# Fitting a nanobody to the copper chaperone CopZ

The surface that the nanobody covered on CopZ, a bacterial copper chaperone, ran along the target's N-terminal strand and took in a neighbouring loop, part of a helix and the C-terminal end. It combined small hydrophobic side chains with polar and charged ones.

Target sequence: MATVTLKVEGMSCNHCKEAVEGSLKKLPGVKSAVVDLDAKTATVTYEEGAVSVDQMKKAVEDQGYDVV

Starting nanobody (VHH): DVQLVESGGGLVQPGGSLRLSCAASGRSLSDRLVGWFRQAPGKAREFVVAIYEEIIFTDAVSLEGRFTISRDNAKNTVYLQINSLRPEDTAVYYCASRDADDLDYFRDPEEWDYWGQGTLVTVSS

This is the structural model for those sequences.
């Protein structure tokens, strides 16, 4: 299992947190996704080879938030 | 070619903190994945943490907030802050860099192009 922490701008509320966490959790191979609104991060634990960092970035951006 | 030089290792007491530096020359680290590995005596080289841009890469069974990576692009330098040191953290710590075009399998030492010579961290028991 591998873990990446993405910096995500534009998240300001629990609805934003839930949307980002939900979209990441739908990706194949993702075991967990946790947003920290204060740190502006999304931390994803996943199986390498089942999902890529680019797919995670796309999932977050599809929700309307910027990945830095 | 890029040359990586680690510094900041030494002997520390358990519970102490240490900041390692990895200075690069020859090429900028700004577009590369840069990370830290460690190798304890008699063990395989083990991934610790890495950074690409502002993306932090860790192991799922991570060292849980004790290890923090940062970078200073103006100094072409990456840092490893180690807190709450334990005797099992005793190892030679290596800085490494690799191409960031494919970020898969970053925990595998064979996927990394350039390595420093290492800096020894000893935590007394």
């Amino acid at each position: 299992m591998a873990t990446v922490t993405l910096k995500v701008e534009g998240m300001s509320c629990n609805h934003c947190k839930e949307a980002v966490e939900g979209s990441l959790k739908k990706l194949p191979g993702v075991k967990s996704a946790v947003v920290d609104l204060d740190a502006k991060t999304a931390t994803v634990t996943y199986e390498e080879g089942a999902v890529s960092v680019d797919q995670m970035k796309k999932a977050v951006e599809d929700q309307g938030y910027d990945v830095v | 070619d890029v040359q990586l030089v680690e510094s900041g290792g030494g002997l520390v007491q358990p519970g102490g903190s240490l900041r390692l530096s990895c200075a690069a020359s020859g090429r900028s680290l700004s577009d590369r994945l840069v990370g830290w590995f460690r190798q304890a005596p008699g063990k395989a080289r083990e991934f610790v943490v890495a950074i690409y841009e502002e993306i932090i890469f860790t192991d799922a069974v991570s060292l849980e907030g004790r290890f923090t990576i940062s970078r200073d692009n103006a100094k072409n330098t990456v840092y490893l802050q180690i807190n709450s040191l334990r005797p099992e953290d005793t190892a030679v710590y290596y800085c490494a860099s690799r191409d960031a075009d494919d970020l898969d399998y970053f925990r595998d030492p064979e996927e990394w192009d350039y390595w420093g010579q290492g800096t020894l961290v000893t935590v007394s028991s």

Binding was never measured, and every structure and outcome described here was computed. Each trial applied one or two swaps to the incumbent, the best design up to that point. Residues are numbered sequentially along each chain, not by an antibody scheme, and belong to the nanobody unless assigned to the target.

## 1. Ile55→Pro/Tyr105→Arg

Ile55→Pro in CDR2 and Tyr105→Arg in CDR3 together gave a predicted loss, so the starting design remained the incumbent. Neither version could be placed reliably on CopZ, which left no contacts to explain the difference.

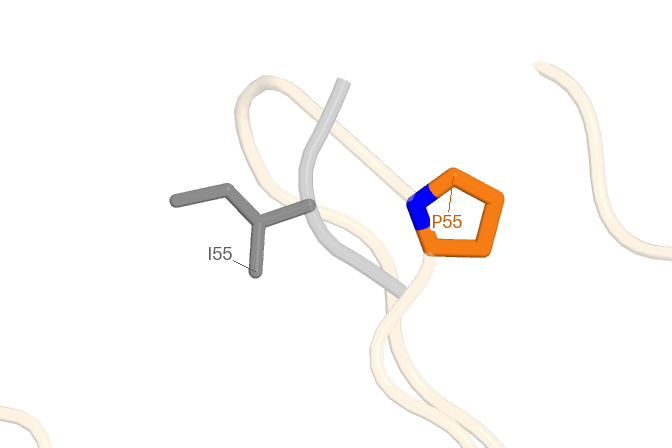
Ile55→Pro is shown with the old binder laid onto the new pose, the old side chain gray and the new one orange; target residues, blue in the close-ups, are too distant to appear here. These views use one predicted model apiece and draw its polar contacts as dashes; the text follows the consensus of the predictions, so the two can differ.

## 2. Ile55→Thr/Phe57→Met

Ile55→Thr/Phe57→Met left predicted binding about the same and was not adopted. The swaps made one CDR2 side chain more polar and the other more flexible. With the binding mode uncertain before and after, the tie said little about either position.

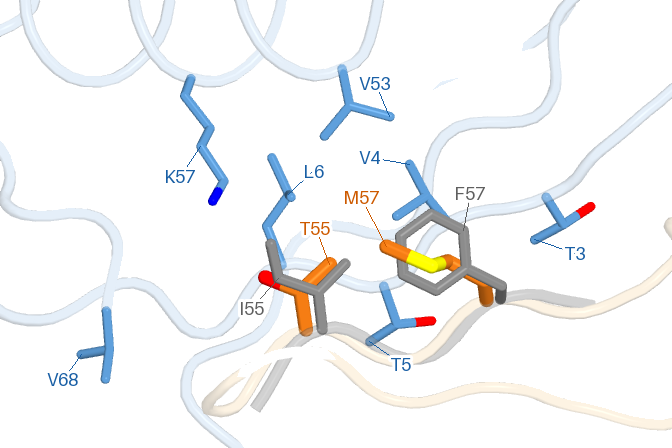
Ile55→Thr/Phe57→Met is shown with target residues including Val4, Leu6, Val53 and Lys57.

## 3. Leu103→Pro/Arg107→Ala

With Leu103→Pro/Arg107→Ala, the nanobody was predicted to bind more weakly, and both CDR3 swaps were dropped. Proline restricts the backbone and alanine offers little surface, but without a dependable model of either complex the cause remained open.

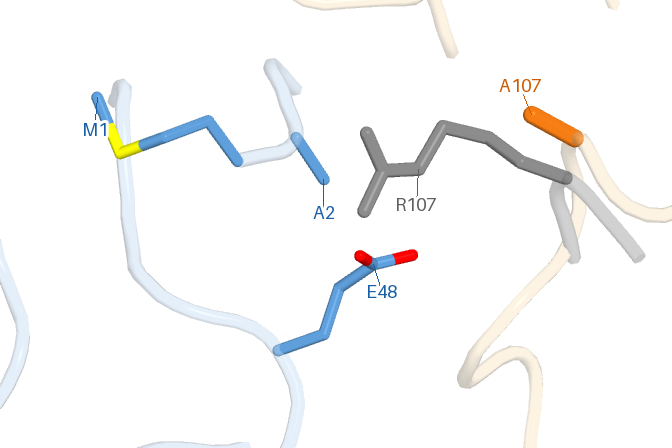
Arg107→Ala is shown beside target Met1, Ala2 and Glu48.

## 4. Arg107→Leu

Arg107→Leu produced a predicted gain and became the incumbent. The nanobody now took up a defined position, with Leu107 resting against target Ala2 and Glu48. Although a nearby glutamate might seem to invite arginine, its side chain also has a hydrocarbon stem. That stem and the alanine methyl probably formed a patch better suited to leucine.

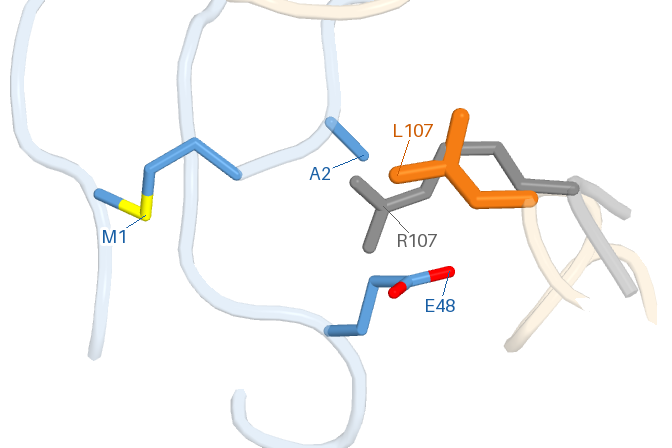
Arg107→Leu is shown with target Met1, Ala2 and Glu48.

## 5. Asp108→Gly

Asp108→Gly caused a large predicted loss and was rejected. Asp108 had made no consistent contact with CopZ, yet the variant lost its defined placement. The contacts did not explain this, although glycine may have loosened CDR3 immediately beside Leu107.

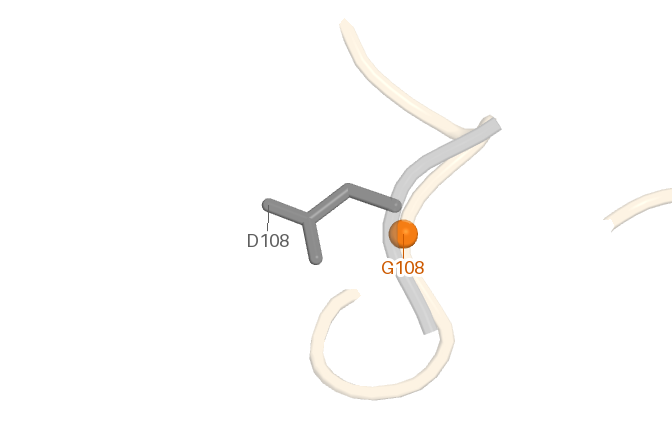
Asp108→Gly is shown with no target residue near enough to be drawn.

## 6. Phe106→Ser

The Phe106→Ser variant was predicted to bind much more weakly, and the incumbent stood. The phenyl ring had lain against target Ala2, whereas with serine no reliable complex emerged. A small polar side chain presumably could not supply the hydrophobic bulk needed in this part of CDR3.

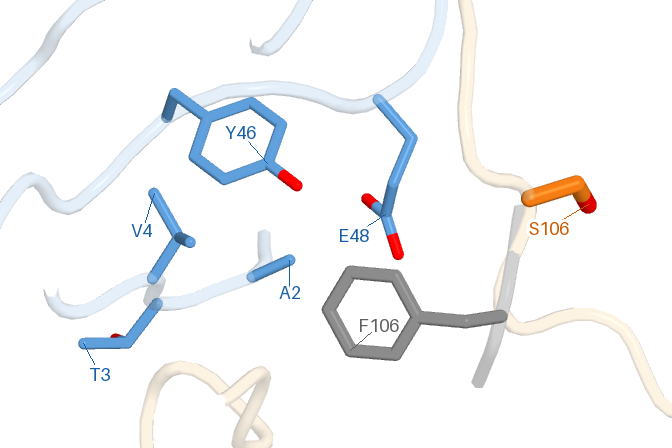
Phe106→Ser is shown among target Ala2, Thr3, Val4, Tyr46 and Glu48.

## 7. Phe57→Tyr

A large predicted loss followed Phe57→Tyr, so phenylalanine stayed. Its ring had reached from CDR2 to target Val4, and adding a single hydroxyl left the whole binding mode uncertain. The site may have lacked room for the oxygen, or a hydrogen-bond partner to repay the cost of burying it.

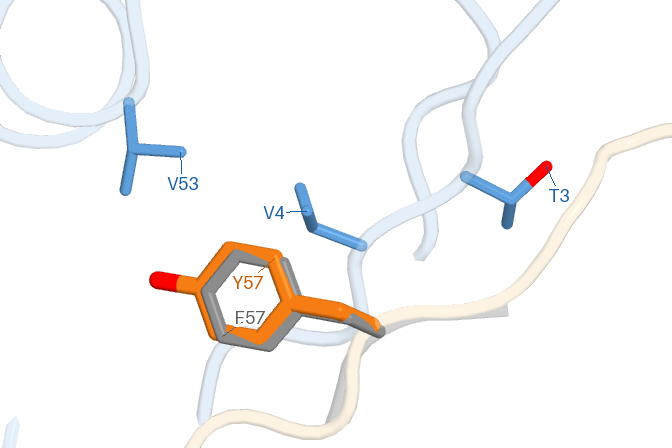
Phe57→Tyr is shown next to target Thr3, Val4 and Val53.

## 8. Glu53→Arg/Tyr105→Gly

Glu53→Arg/Tyr105→Gly brought a predicted loss and was set aside. Glu53 in CDR2 had grazed target Lys57, while arginine found no lasting partner. Tyr105 had covered target Glu48 and Gly49, and glycine offered a backbone hydrogen bond to that glutamate instead.

Next door, Asp104 lost its hydrogen bond to the backbone of target Gly49, though it also escaped the like charge of target Glu48. The loss could not be assigned to either swap alone.

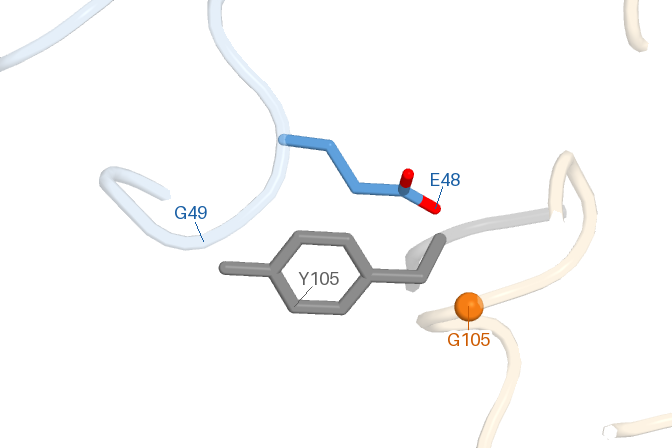
Tyr105→Gly is shown at target Glu48 and Gly49.

## 9. Thr58→Ile/Leu107→Lys

Thr58→Ile/Leu107→Lys was discarded after a large predicted loss. Thr58 had shared a main-chain hydrogen bond with target Thr3, and Leu107 had met target Ala2 and Glu48; the variant had no trustworthy placement. A penalty for restoring positive charge at 107 would agree with trial 4, but the swap at 58 may also have contributed.

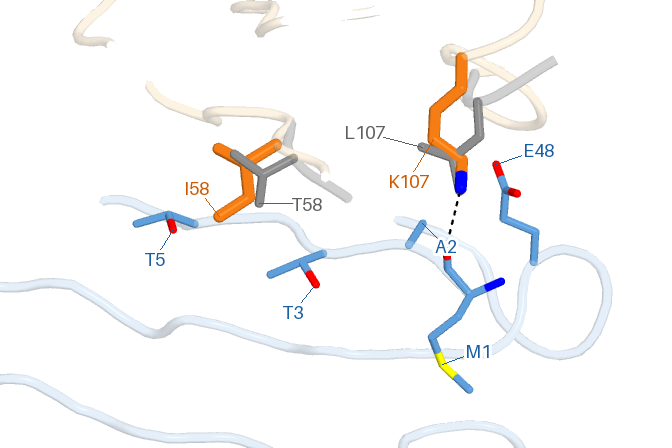
Thr58→Ile/Leu107→Lys is shown with target Met1, Ala2, Thr3, Thr5 and Glu48.

## 10. Leu107→Thr

With Leu107→Thr alone, the nanobody was predicted to bind far more weakly, and leucine was retained. The fit against target Ala2 and Glu48 gave way to an ill-defined complex. Threonine, being shorter, polar and branched near the backbone, probably covered this patch poorly.

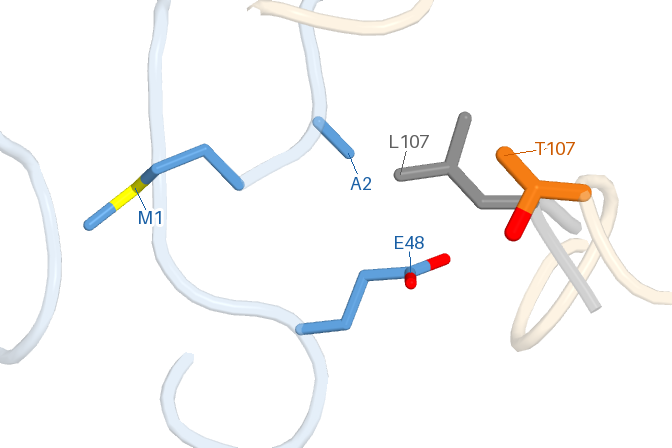
Leu107→Thr is shown near target Met1, Ala2 and Glu48.

## 11. Leu107→Ile

Leu107→Ile gave a predicted loss, milder than that with threonine, and was not kept. Isoleucine matches leucine in size and nonpolar character, yet its placement at target Ala2 and Glu48 could not be established. Shape therefore seemed to matter alongside hydrophobicity, with branching better tolerated farther from the backbone.

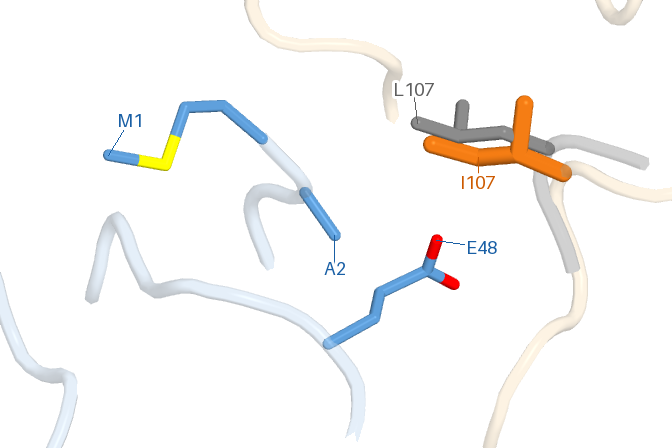
Leu107→Ile is shown alongside target Met1, Ala2 and Glu48.

## 12. Ile55→Leu

Ile55→Leu made no appreciable difference to predicted binding, so the incumbent kept isoleucine. Ile55 had touched target Leu6, whereas leucine also reached target Val4, Val53 and Lys57. The nanobody's Phe57 gained a contact with target Val53 as well. The wider footprint brought no advantage, for reasons the contacts did not reveal.

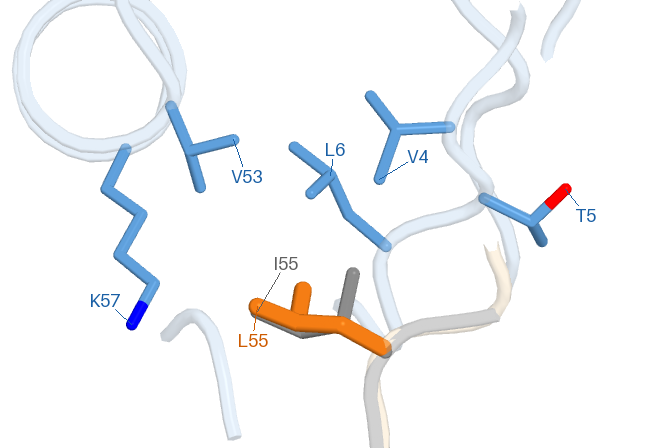
Ile55→Leu is shown amid target Val4, Thr5, Leu6, Val53 and Lys57.

## 13. Tyr105→Arg

On its own, Tyr105→Arg led to a predicted loss and was rejected. Tyrosine had lain across target Glu48 and Gly49, but arginine only brushed the glutamate despite its opposite charge. As in trial 8, Asp104 lost both its proximity to target Glu48 and its hydrogen bond to target Gly49. The repetition suggested that the ring helped seat this stretch of CDR3 on the target's loop.

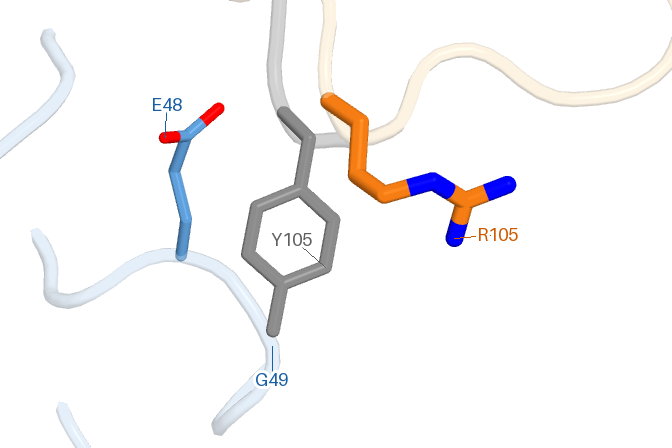
Tyr105→Arg is shown beside target Glu48 and Gly49.

## 14. Asp59→His/Leu103→Ala

Asp59→His/Leu103→Ala resulted in a large predicted loss, leaving the incumbent in place. Asp59 had made only glancing contact with target Met1 and Thr3, while Leu103 had leaned on target Val53 in the helix. The variant could not be positioned with confidence. Shortening the leucine plausibly removed a hydrophobic support, though the effect of histidine was not separated.

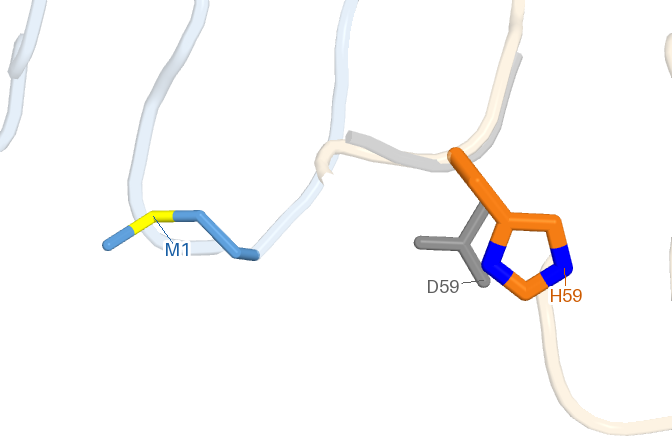
Asp59→His is shown with target Met1.

## 15. Phe106→Ile/Asp113→Ser

The Phe106→Ile/Asp113→Ser variant was predicted to bind more tightly and became the incumbent. Position 106 exchanged its ring contact with target Ala2 for a backbone hydrogen bond to target Glu48, and Phe57 reached target Val53. Position 113 had no persistent target contact in either form.

Unlike serine in trial 6, isoleucine preserved hydrophobic bulk, and it may have let CDR3 settle more favorably. An indirect contribution from Ser113 could not be excluded.

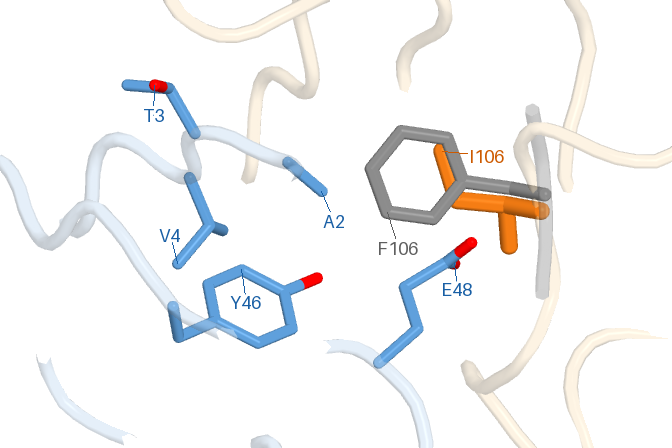
Phe106→Ile is shown among target Ala2, Thr3, Val4, Tyr46 and Glu48.

## 16. Glu54→Tyr/Thr58→Glu

Glu54→Tyr/Thr58→Glu yielded a predicted gain, and both swaps were carried forward. The partners were unchanged: residue 54 still lay against target Val68, and residue 58 kept its main-chain hydrogen bond to target Thr3. An aromatic ring may suit valine better than a carboxylate does, but the contacts did not show which swap was responsible.

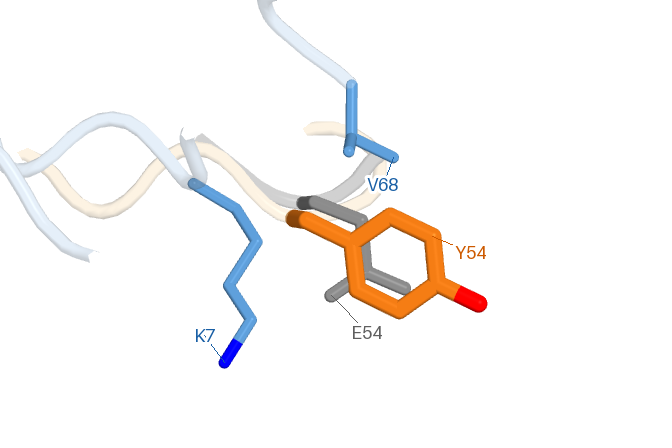
Glu54→Tyr is shown near target Lys7 and Val68.

## 17. Leu103→Ile/Leu107→Met

Leu103→Ile/Leu107→Met produced a large predicted loss and was not adopted. Ile103 scarcely reached target Val53, on which leucine had rested. Met107 preserved the incumbent's contacts with target Ala2 and Glu48, including a backbone hydrogen bond to the latter. The visible change thus lay at 103, but position 107 had already proved sensitive, and either swap could have been costly.

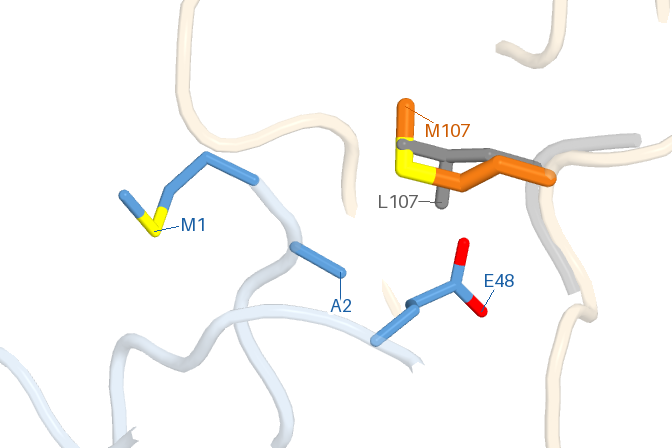
Leu107→Met is shown with target Met1, Ala2 and Glu48.

## What the predictions favored on CopZ

The best design overall was the incumbent from trial 16, which carried Glu54→Tyr/Thr58→Glu/Phe106→Ile/Arg107→Leu/Asp113→Ser. It represented a large predicted gain over the start, with an interface modelled at moderate confidence.

Final nanobody: DVQLVESGGGLVQPGGSLRLSCAASGRSLSDRLVGWFRQAPGKAREFVVAIYEYIIFEDAVSLEGRFTISRDNAKNTVYLQINSLRPEDTAVYYCASRDADDLDYILDPEEWSYWGQGTLVTVSS

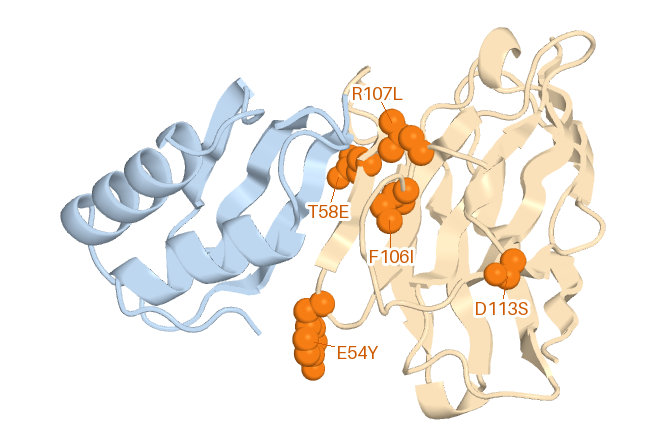
The final complex is shown with CopZ pale blue, the nanobody pale orange and the side chains that differ from the start as orange spheres.

The predictions favored a binder that paired its backbone with the target's N-terminal segment. Ile56, Glu58 and framework Ala60 made main-chain hydrogen bonds to target Thr5, Thr3 and Met1, respectively. Aromatic and aliphatic side chains flanked this pairing: Tyr54 on target Val68, isoleucine or leucine at 55 on target Leu6, and the unsubstituted ring of Phe57 on target Val4 and Val53.

In CDR3, the preferred side chains were leucine at 103 against target Val53, tyrosine at 105 over target Glu48 and Gly49, a hydrophobic residue such as isoleucine at 106, and leucine at 107 against target Ala2 and Glu48. That glutamate took hydrogen bonds from the backbone of residues 105 to 107, while Asp104 bonded to the backbone of target Gly49.

The predictions argued against answering target Glu48 with a positive charge at 105 or 107. They also disfavored small polar residues at 106 and 107, branching near the backbone at 107, a ring hydroxyl at 57 and glycine at 108. Replacing Leu103 looked risky too, although it was only ever tested alongside another swap.